The target is a DUF2867 domain-containing protein from Alphaproteobacteria.

Target sequence: MSKVQVLQRPPRKAQILGPVETLSYFDVRALPISRDLTAMQAWNIVMSRPLPGLALAFKIRDAVSSLFGVKKIGGFARSSGKEPVVGEKLDFFLIEGVSQDALILTERDRHLDVMTSITTTDGFLAITSSVVTHNLFGKLYMIPVGIAHKVIVTLMLARVSIALNTPSETLPSR

Starting antibody Fv, numbered sequentially along each chain: VH: EVQLQQSGPELVKPGASVKISCKASGYTSTRSYMNWMKQSPEKSLEWIGEIYPSDGEITDNQKFKAKATLTVDKSSSTAYMQLKSLTSEDSAVYYCARNQFAYWGQGTSVTVSS VL: DIVLTQSPASLAVSLGQRATISCRASESLTGSYPRSLQWYQQKPGQPPKVLIYAATELESGVPARFSGSGSGTDFSLNIHPVEEDDIAMYFCQQLDNFPFTFGGGTKLEIK

Computed backbone of the complex, before any changes:
């Protein structure tokens, strides 16, 4: 069974909000994949198998965040046949970039900016996350959220590994 | 899986140029870098450089910058390496590889004879 | 450039015994690429074949008698039990920083 790897630098073709040393949060987790996947196909696989209890975790996170004026995440992923277009939304993210090998998603508010890069280069699915905080609240907010984020991404990638190794759960048709 | 088929052996004179091809076939993807290596009998493997097929991005080893030129033809899934101003020190087996060296071509022998 | 120093240059091992090949990097490898440190087997007239990636991970289709260990600057390839088919050259390679570099190789022979 392939293991999720933690990387110290962004994969080539990933985008981050700025130089690593200027980020309030930076994380790269990668999973080897045996199939040729586009970044959008990989995103659809990740989002089609939500973690058990993720909806509850989002409800708790949103309730806490509304007390402190952070944007709610509210929605969950929905598979769509629609072609991704830069400038449109994918769930709560703004699509800032899309290619066959990279999908660049952002969410920005008054406390913090978030960028998530999904890449499928060189036989690896990688999720690269970067955050820049704008105030003390954003900085303190990221401490527990950053820990939870690492766990969530690792579990999401592990579930993708299981899905790719299960013959009846093949790639979404494109 | 991925198979890389390189062009055949080359016997050339000093000062000439040679262009080696590496064609990907079977289940292939443009989402990986194509790497090139040199292996001579007296030396370990040396990395020449890499090229990304979809956008042509190149990273090369400065040692080979004046010697080797990397190109791709996206429509045919073929990468090329041109070696110029050949000398006897360029006699070697040259390899292409993809997916962080998981897949290798069979090698192309270049012999530069005086 | 990150220099990889392999030892020994040549190794003779009896069938069924353990072979251990060392690779030392001039700088600590920090994992820029997921595969970071790889081990190869190369037989005459053939291209190198990946045995181990990411220092410790067994490549698909490679027998379990091959294993890799190490981190930072010190890495090892272990072959146990050694079989006749294992007579070959063995190389390490780093993919942590450009230019990518290879070790000098270790020839494995049967005693």
């Amino acid at each position: 069974m392939s293991k999720v790897q933690v990387l110290q630098r962004p994969p080539r073709k990933a985008q981050i909000l700025g130089p690593v040393e200027t980020l309030s949060y930076f994380d790269v987790r990668a999973l080897p994949i045996s199939r040729d996947l586009t970044a959008m196909q990989a995103w659809n696989i990740v989002m089609s198998r939500p973690l058990p209890g993720l909806a509850l975790a989002f409800k708790i996170r949103d309730a806490v965040s509304s007390l402190f004026g952070v944007k709610k995440i509210g929605g969950f992923a929905r598979s769509s046949g629609k072609e991704p277009v830069v400038g449109e939304k994918l769930d709560f993210f703004l699509i800032e970039g899309v290619s066959q090998d990279a999908l660049i998603l952002t969410e920005r508010d008054r406390h913090l900016d978030v960028m998530t890069s999904i890449t499928t280069t060189d036989g690896f699915l990688a999720i690269t996350s970067s955050v820049v905080t704008h105030n003390l609240f954003g900085k303190l907010y990221m401490i527990p959220v950053g820990i939870a984020h690492k766990v969530i991404v690792t579990l999401m990638l592990a579930r993708v590994s299981i899905a790719l190794n299960t013959p009846s759960e093949t790639l979404p048709s494109r | 899986e991925v198979q890389l088929q390189q062009s055949g052996p080359e016997l050339v004179k000093p000062g000439a140029s040679v262009k080696i091809s590496c064609k990907a076939s079977g289940y292939t993807s443009t989402r990986s870098y194509m790497n090139w290596m040199k292996q001579s009998p007296e030396k370990s493997l040396e990395w020449i450089g890499e090229i990304y097929p979809s956008d042509g991005e190149i990273t090369d080893n400065q040692k080979f910058k004046a010697k080797a030129t990397l190109t791709v033809d996206k429509s045919s899934s073929t990468a090329y390496m041109q070696l110029k101003s050949l000398t006897s020190e360029d006699s070697a087996v040259y390899y292409c590889a993809r997916n962080q060296f998981a897949y290798w071509g069979q090698g192309t022998s270049v012999t530069v004879s005086s | 450039d990150i220099v990889l120093t392999q030892s020994p240059a040549s190794l003779a091992v009896s069938l069924g015994q353990r072979a251990t090949i060392s690779c030392r990097a001039s700088e600590s490898l920090t994992g820029s690429y997921p595969r970071s440190l790889q081990w190869y087997q190369q037989k005459p007239g053939q291209p190198p074949k990946v045995l181990i990636y990411a220092a410790t991970e067994l490549e698909s289709g490679v027998p379990a008698r091959f294993s890799g260990s190490g981190s930072g600057t010190d890495f090892s390839l272990n072959i146990h039990p050694v079989e006749e088919d294992d007579i070959a050259m063995y190389f390490c390679q780093q993919l942590d920083n450009f230019p990518f570099t290879f070790g000098g190789g270790t020839k494995l022979e049967i005693k």

All structures here were computed rather than measured, so every effect on binding is a prediction.

The first candidate carried VH T28S and T30N in CDR-H1, where neither threonine had a steady target contact. Predicted affinity was essentially unchanged, and the starting design was kept. Ser28 only grazed the target's Asp36, Asn30 made no lasting contact, and VH Ser29 lost its hydrogen bond to Asp36, apparently at little cost.

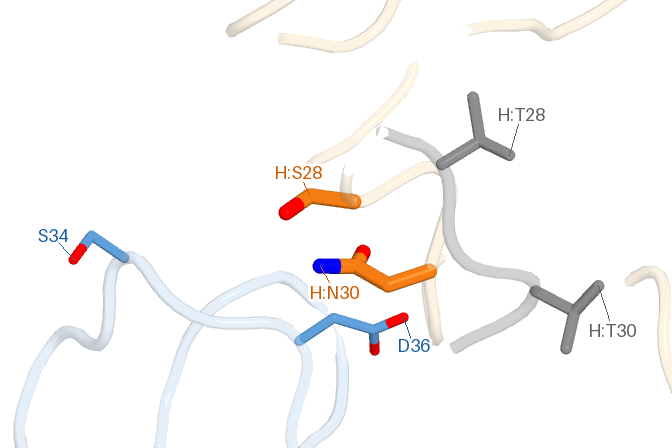
VH T28S and T30N near the target's Ser34 and Asp36, with old side chains in gray, new ones in orange and target residues in blue. The close-ups each come from a single predicted structure, whose polar contacts are dashed; the text follows the consensus of the predictions, so the two can differ.

VH Y52R was paired with VL D96E. VH Tyr52 had rested against the target's Lys13, Asp101 and Thr121 and hydrogen-bonded to Asp101, while VL Asp96 had brushed Arg9. The pair was predicted to impair binding severely and was dropped. No reliable pose emerged. Replacing a well-packed ring with a positive charge beside Lys13 was a plausible cause, though untested alone.

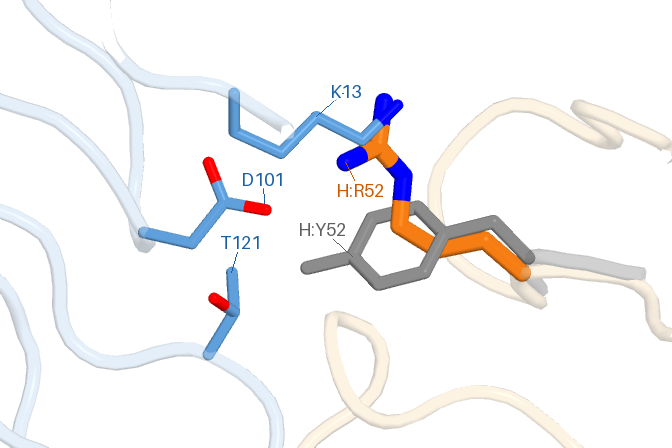
VH Y52R, overlaid on the earlier design's pose, with the target's Lys13, Asp101 and Thr121.

VH Y27Q and Y33F replaced two CDR-H1 tyrosines. Tyr27 had packed against the target's Asp36 and hydrogen-bonded to its backbone; Tyr33 had lain against Arg12, with its own backbone bonded to Asp122. The swaps were predicted to be tolerated, without a gain, and were not kept. Gln27 only skimmed Ser34 and Asp36, whereas Phe33 preserved both interactions, suggesting that the hydroxyl at position 33 was dispensable.

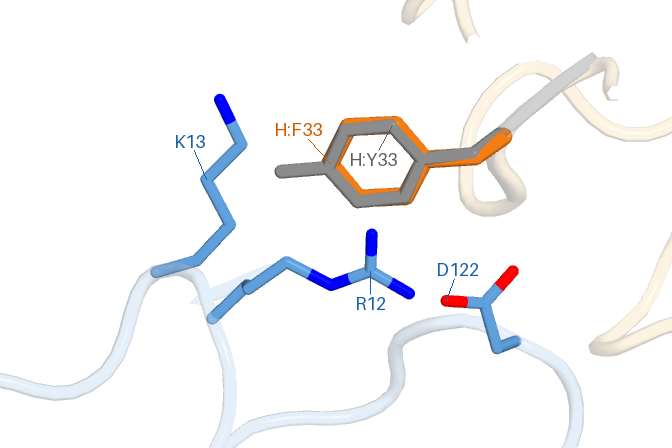
VH Y33F with the target's Arg12, Lys13 and Asp122.

Another candidate combined VH T30N with VL L29I in CDR-L1. Neither original residue touched the target consistently. Predicted affinity increased, and this became the best design so far. The new residues made no steady contacts either, but the backbone of VL Pro34 gained a hydrogen bond to the target's Gln5. A subtle reshaping of CDR-L1 might have been responsible, though the contacts could not assign credit to either swap.

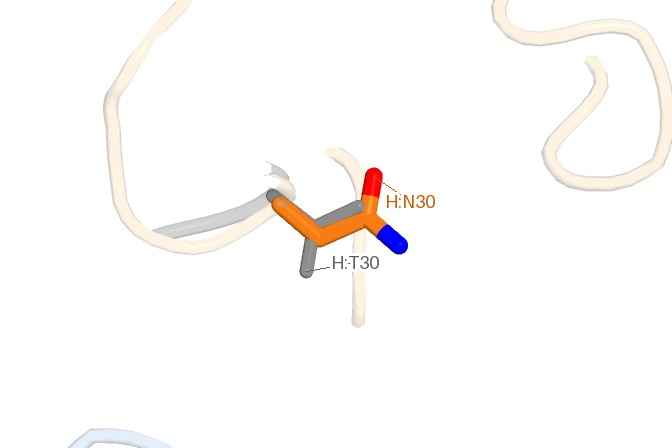
VH T30N, with no target residue close enough to be drawn.

In CDR-L3, VL D96S and F100M altered residues that lightly touched the target's Arg9 and Arg12, respectively. The predicted effect was negative, so both were discarded. Ser96 and Met100 kept those faint contacts and VH Arg31 gained packing against Thr120, but the bond from VL Pro34 to Gln5 disappeared. Removing an acid and an aromatic ring near arginines may also have weakened electrostatic attraction.

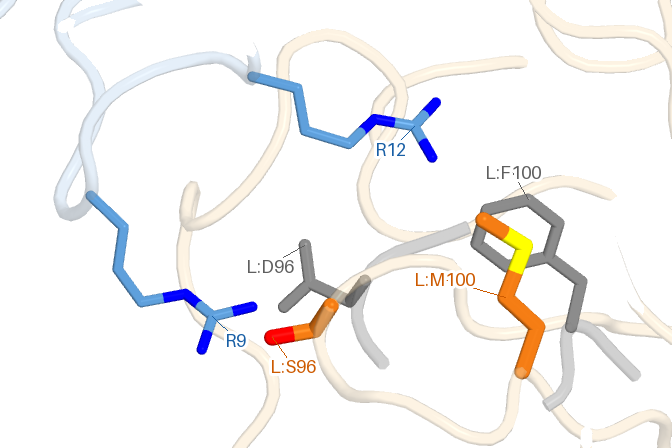
VL D96S and F100M with the target's Arg9 and Arg12.

VH R31M came with VH Y33W. Arg31 had formed a salt bridge with the target's Asp36, hydrogen-bonded to the Leu37 backbone, packed against Leu37, Thr38 and Asp101, and bonded backbone to backbone with Asp122. Tyr33 had contacted Arg12 and Asp122. Predicted affinity stayed about level, and the best design so far stood. Met31 lost the salt bridge and Leu37 bond but packed against Gln100 and Asp101. Trp33 spread across Arg12, Lys13, Thr121 and Asp122, and VL Glu57 reached Lys3. Both backbone bonds to Asp122 survived, and the wider ring may have offset the losses.

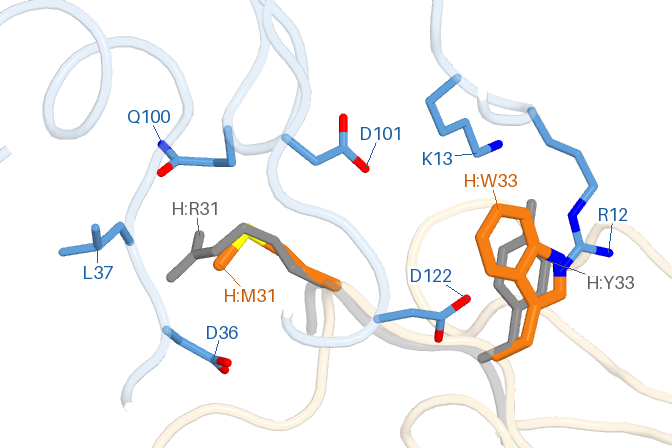
VH R31M and Y33W with the target's Arg12, Lys13, Asp36, Leu37, Gln100, Asp101 and Asp122.

VH R31N replaced the same well-connected arginine, alongside VH N99I in CDR-H3, where Asn99 had grazed the target's Asp122 and Gly123. The predicted effect was neutral, and neither swap was retained. Asn31 kept the bonds to the Leu37 and Asp122 backbones, packed against Asp101 and added a hydrogen bond to Thr120, while Ile99 settled against Asp122. The Asp36 salt bridge again looked replaceable, at least when other contacts were gained.

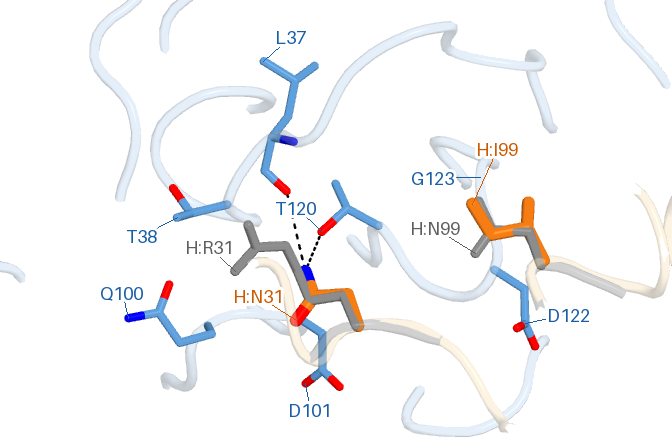
VH R31N and N99I with the target's Leu37, Thr38, Asp101, Thr120, Asp122 and Gly123.

VH S29N and Q100H were tried together. Ser29 had no steady contact in the best design so far, and Gln100 packed against the target's Asp122. Predicted affinity decreased, and the candidate was set aside. Asn29 leaned on Asp36 and His100 added a hydrogen bond to Asp122, but VL Pro34 lost its bond to Gln5. The local gains may have come at the expense of the VL fit.

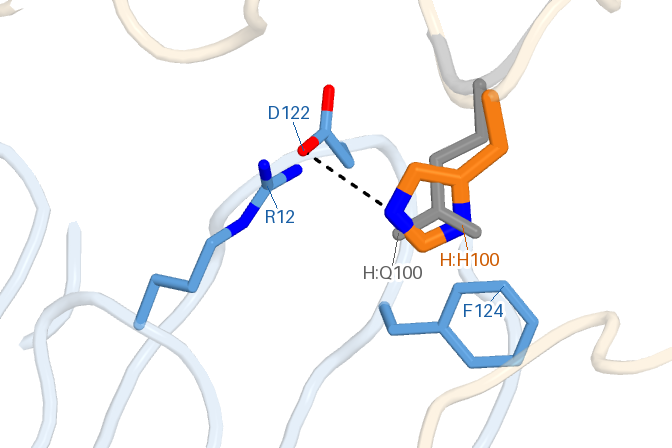
VH Q100H with the target's Arg12, Asp122 and Phe124.

VH R31V, at the arginine linking the target's Asp36 and Asp122 loops, was combined with VL Y33H, whose tyrosine had packed against Arg12. This was predicted to be highly damaging and was not carried forward. The complex could not be modeled with confidence. Beta-branched valine might have disturbed the backbone bond that methionine and asparagine had preserved, or histidine might have sat poorly beside Arg12; the two possibilities could not be separated.

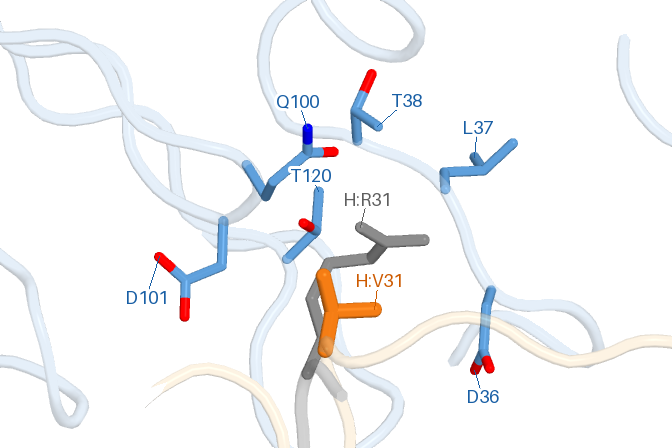
VH R31V with the target's Asp36, Leu37, Thr38, Gln100, Asp101 and Thr120.

VH Q100H returned with VH Y27N. Gln100 had rested on the target's Asp122, and Tyr27 on Asp36. The combination was predicted to impair binding and was rejected. Asn27 lost steady contact, His100 packed against Asp122 and Phe124, and the bond from VL Pro34 to Gln5 vanished again. Two setbacks with the same histidine suggested that it fitted poorly, although each had included another swap.

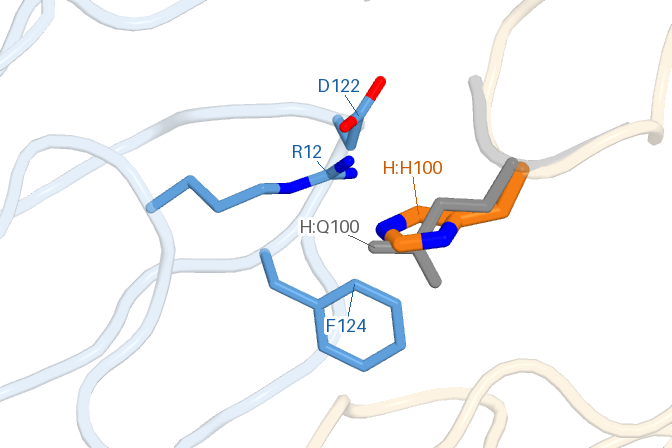
VH Q100H with the target's Arg12, Asp122 and Phe124.

VH T28A and the framework swap VL Y53G trimmed two peripheral residues: Thr28 had brushed the target's Asp36, and Tyr53 its Gln5 and Pro32. Predicted affinity fell, leaving the best design so far in place. Neither replacement held a contact, VL Pro34 lost its bond to Gln5, and VL Arg35 came away from Phe124. The tyrosine may have been supporting CDR-L1 despite having little direct contact.

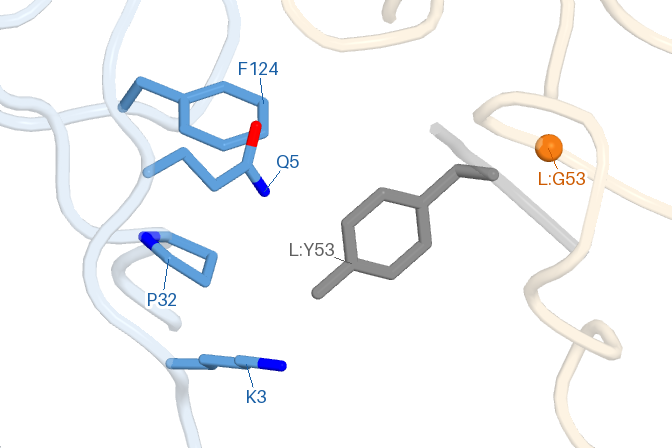
VL Y53G with the target's Lys3, Gln5, Pro32 and Phe124.

VH Y33P was accompanied by VL G31Q. VH Tyr33 had provided packing against the target's Arg12 and a backbone bond to Asp122, while VL Gly31 lay lightly along Val6, Leu7 and Gln8. The predicted effect was strongly negative, and both swaps were dropped. There was no dependable pose to inspect. Proline lacks both the aromatic ring and the backbone NH that phenylalanine and tryptophan had retained, and glutamine might have crowded a space suited to glycine.

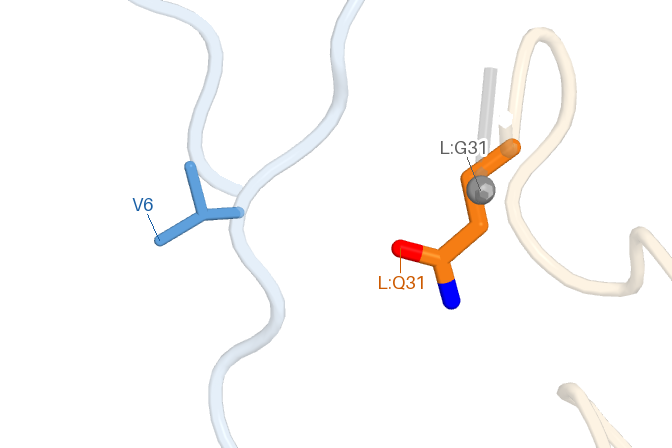
VL G31Q with the target's Val6.

VH Q100L was joined by VL D96E. VH Gln100 had packed against the target's Asp122, and VL Asp96 had only grazed Arg9. The pair was predicted to be advantageous and became the best design so far. Leu100 kept the Asp122 contact, and Glu96 formed a hydrogen bond to Arg9 through its backbone. Leucine's flexible, nonpolar side chain may have suited the space near Phe124 better than glutamine or histidine. The result also made Y52R the likelier cause of the earlier setback involving D96E.

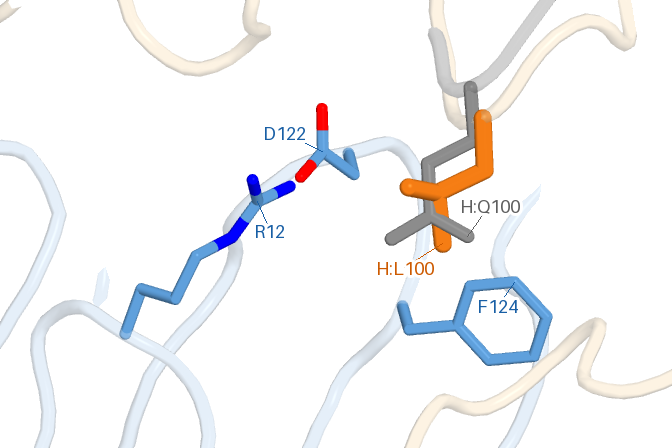
VH Q100L with the target's Arg12, Asp122 and Phe124.

VH M34I and VL Y33G changed a methionine without steady target contact and a tyrosine that lay against the target's Arg12. Predicted affinity increased, and both swaps were kept. Ile34 still made no lasting contact and Gly33 merely brushed Leu7, but neighboring VL Ser32 gained a backbone-to-backbone hydrogen bond with Arg9. Glycine may have freed CDR-L1 to approach the target's main chain in a way that tyrosine and histidine did not, although M34I could also have contributed.

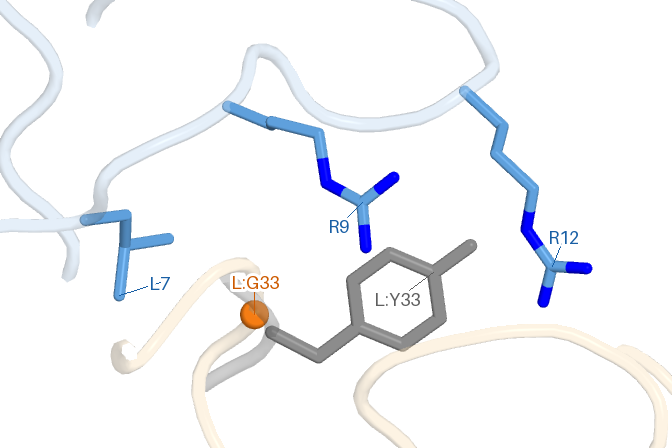
VL Y33G with the target's Leu7, Arg9 and Arg12.

That candidate was the best overall, carrying VH T30N, M34I and Q100L and VL L29I, Y33G and D96E. It had a confidently modeled interface and was predicted to bind far better than the starting design.

Final sequence: VH: EVQLQQSGPELVKPGASVKISCKASGYTSNRSYINWMKQSPEKSLEWIGEIYPSDGEITDNQKFKAKATLTVDKSSSTAYMQLKSLTSEDSAVYYCARNLFAYWGQGTSVTVSS VL: DIVLTQSPASLAVSLGQRATISCRASESITGSGPRSLQWYQQKPGQPPKVLIYAATELESGVPARFSGSGSGTDFSLNIHPVEEDDIAMYFCQQLENFPFTFGGGTKLEIK

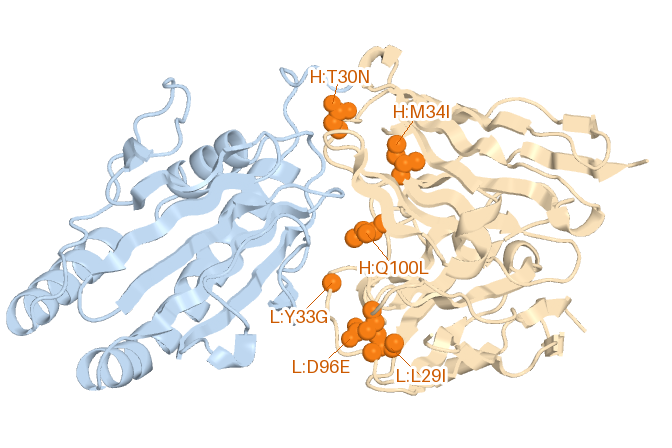
The whole final complex, with the target in pale blue, the binder in pale orange and side chains that differ from the start as orange spheres.

Against this target, the predictions favored backbone bonds to Asp122 from VH positions 31 and 33. Position 31 accommodated arginine, methionine or asparagine, and position 33 an aromatic ring against Arg12. The final model also placed VH Tyr52 against Lys13, Asp101 and Thr121, and VH Leu100 against Asp122 and Phe124. Acids met the target's basic residues: VH Glu50 at Arg12, VH Asp55 and Glu57 at Lys13, and VL Glu57 at Lys3.

On the VL side, the models favored a CDR-L1 whose backbone bonded to the target at Gln5, Gln8 and Arg9, through Pro34, Gly31 and Ser32, respectively. That arrangement came with glycine at VL 33, tyrosine at VL 53 and glutamate at VL 96, near Arg9.

The predictions argued against arginine at VH 52, proline at VH 33, histidine at VH 100 and glycine at VL 53, and urged caution with valine at VH 31, histidine at VL 33 and glutamine at VL 31, though all were tried only in pairs. Every candidate modeled as losing the bond from VL Pro34 to Gln5 was predicted to bind less well, even when it gained contacts elsewhere.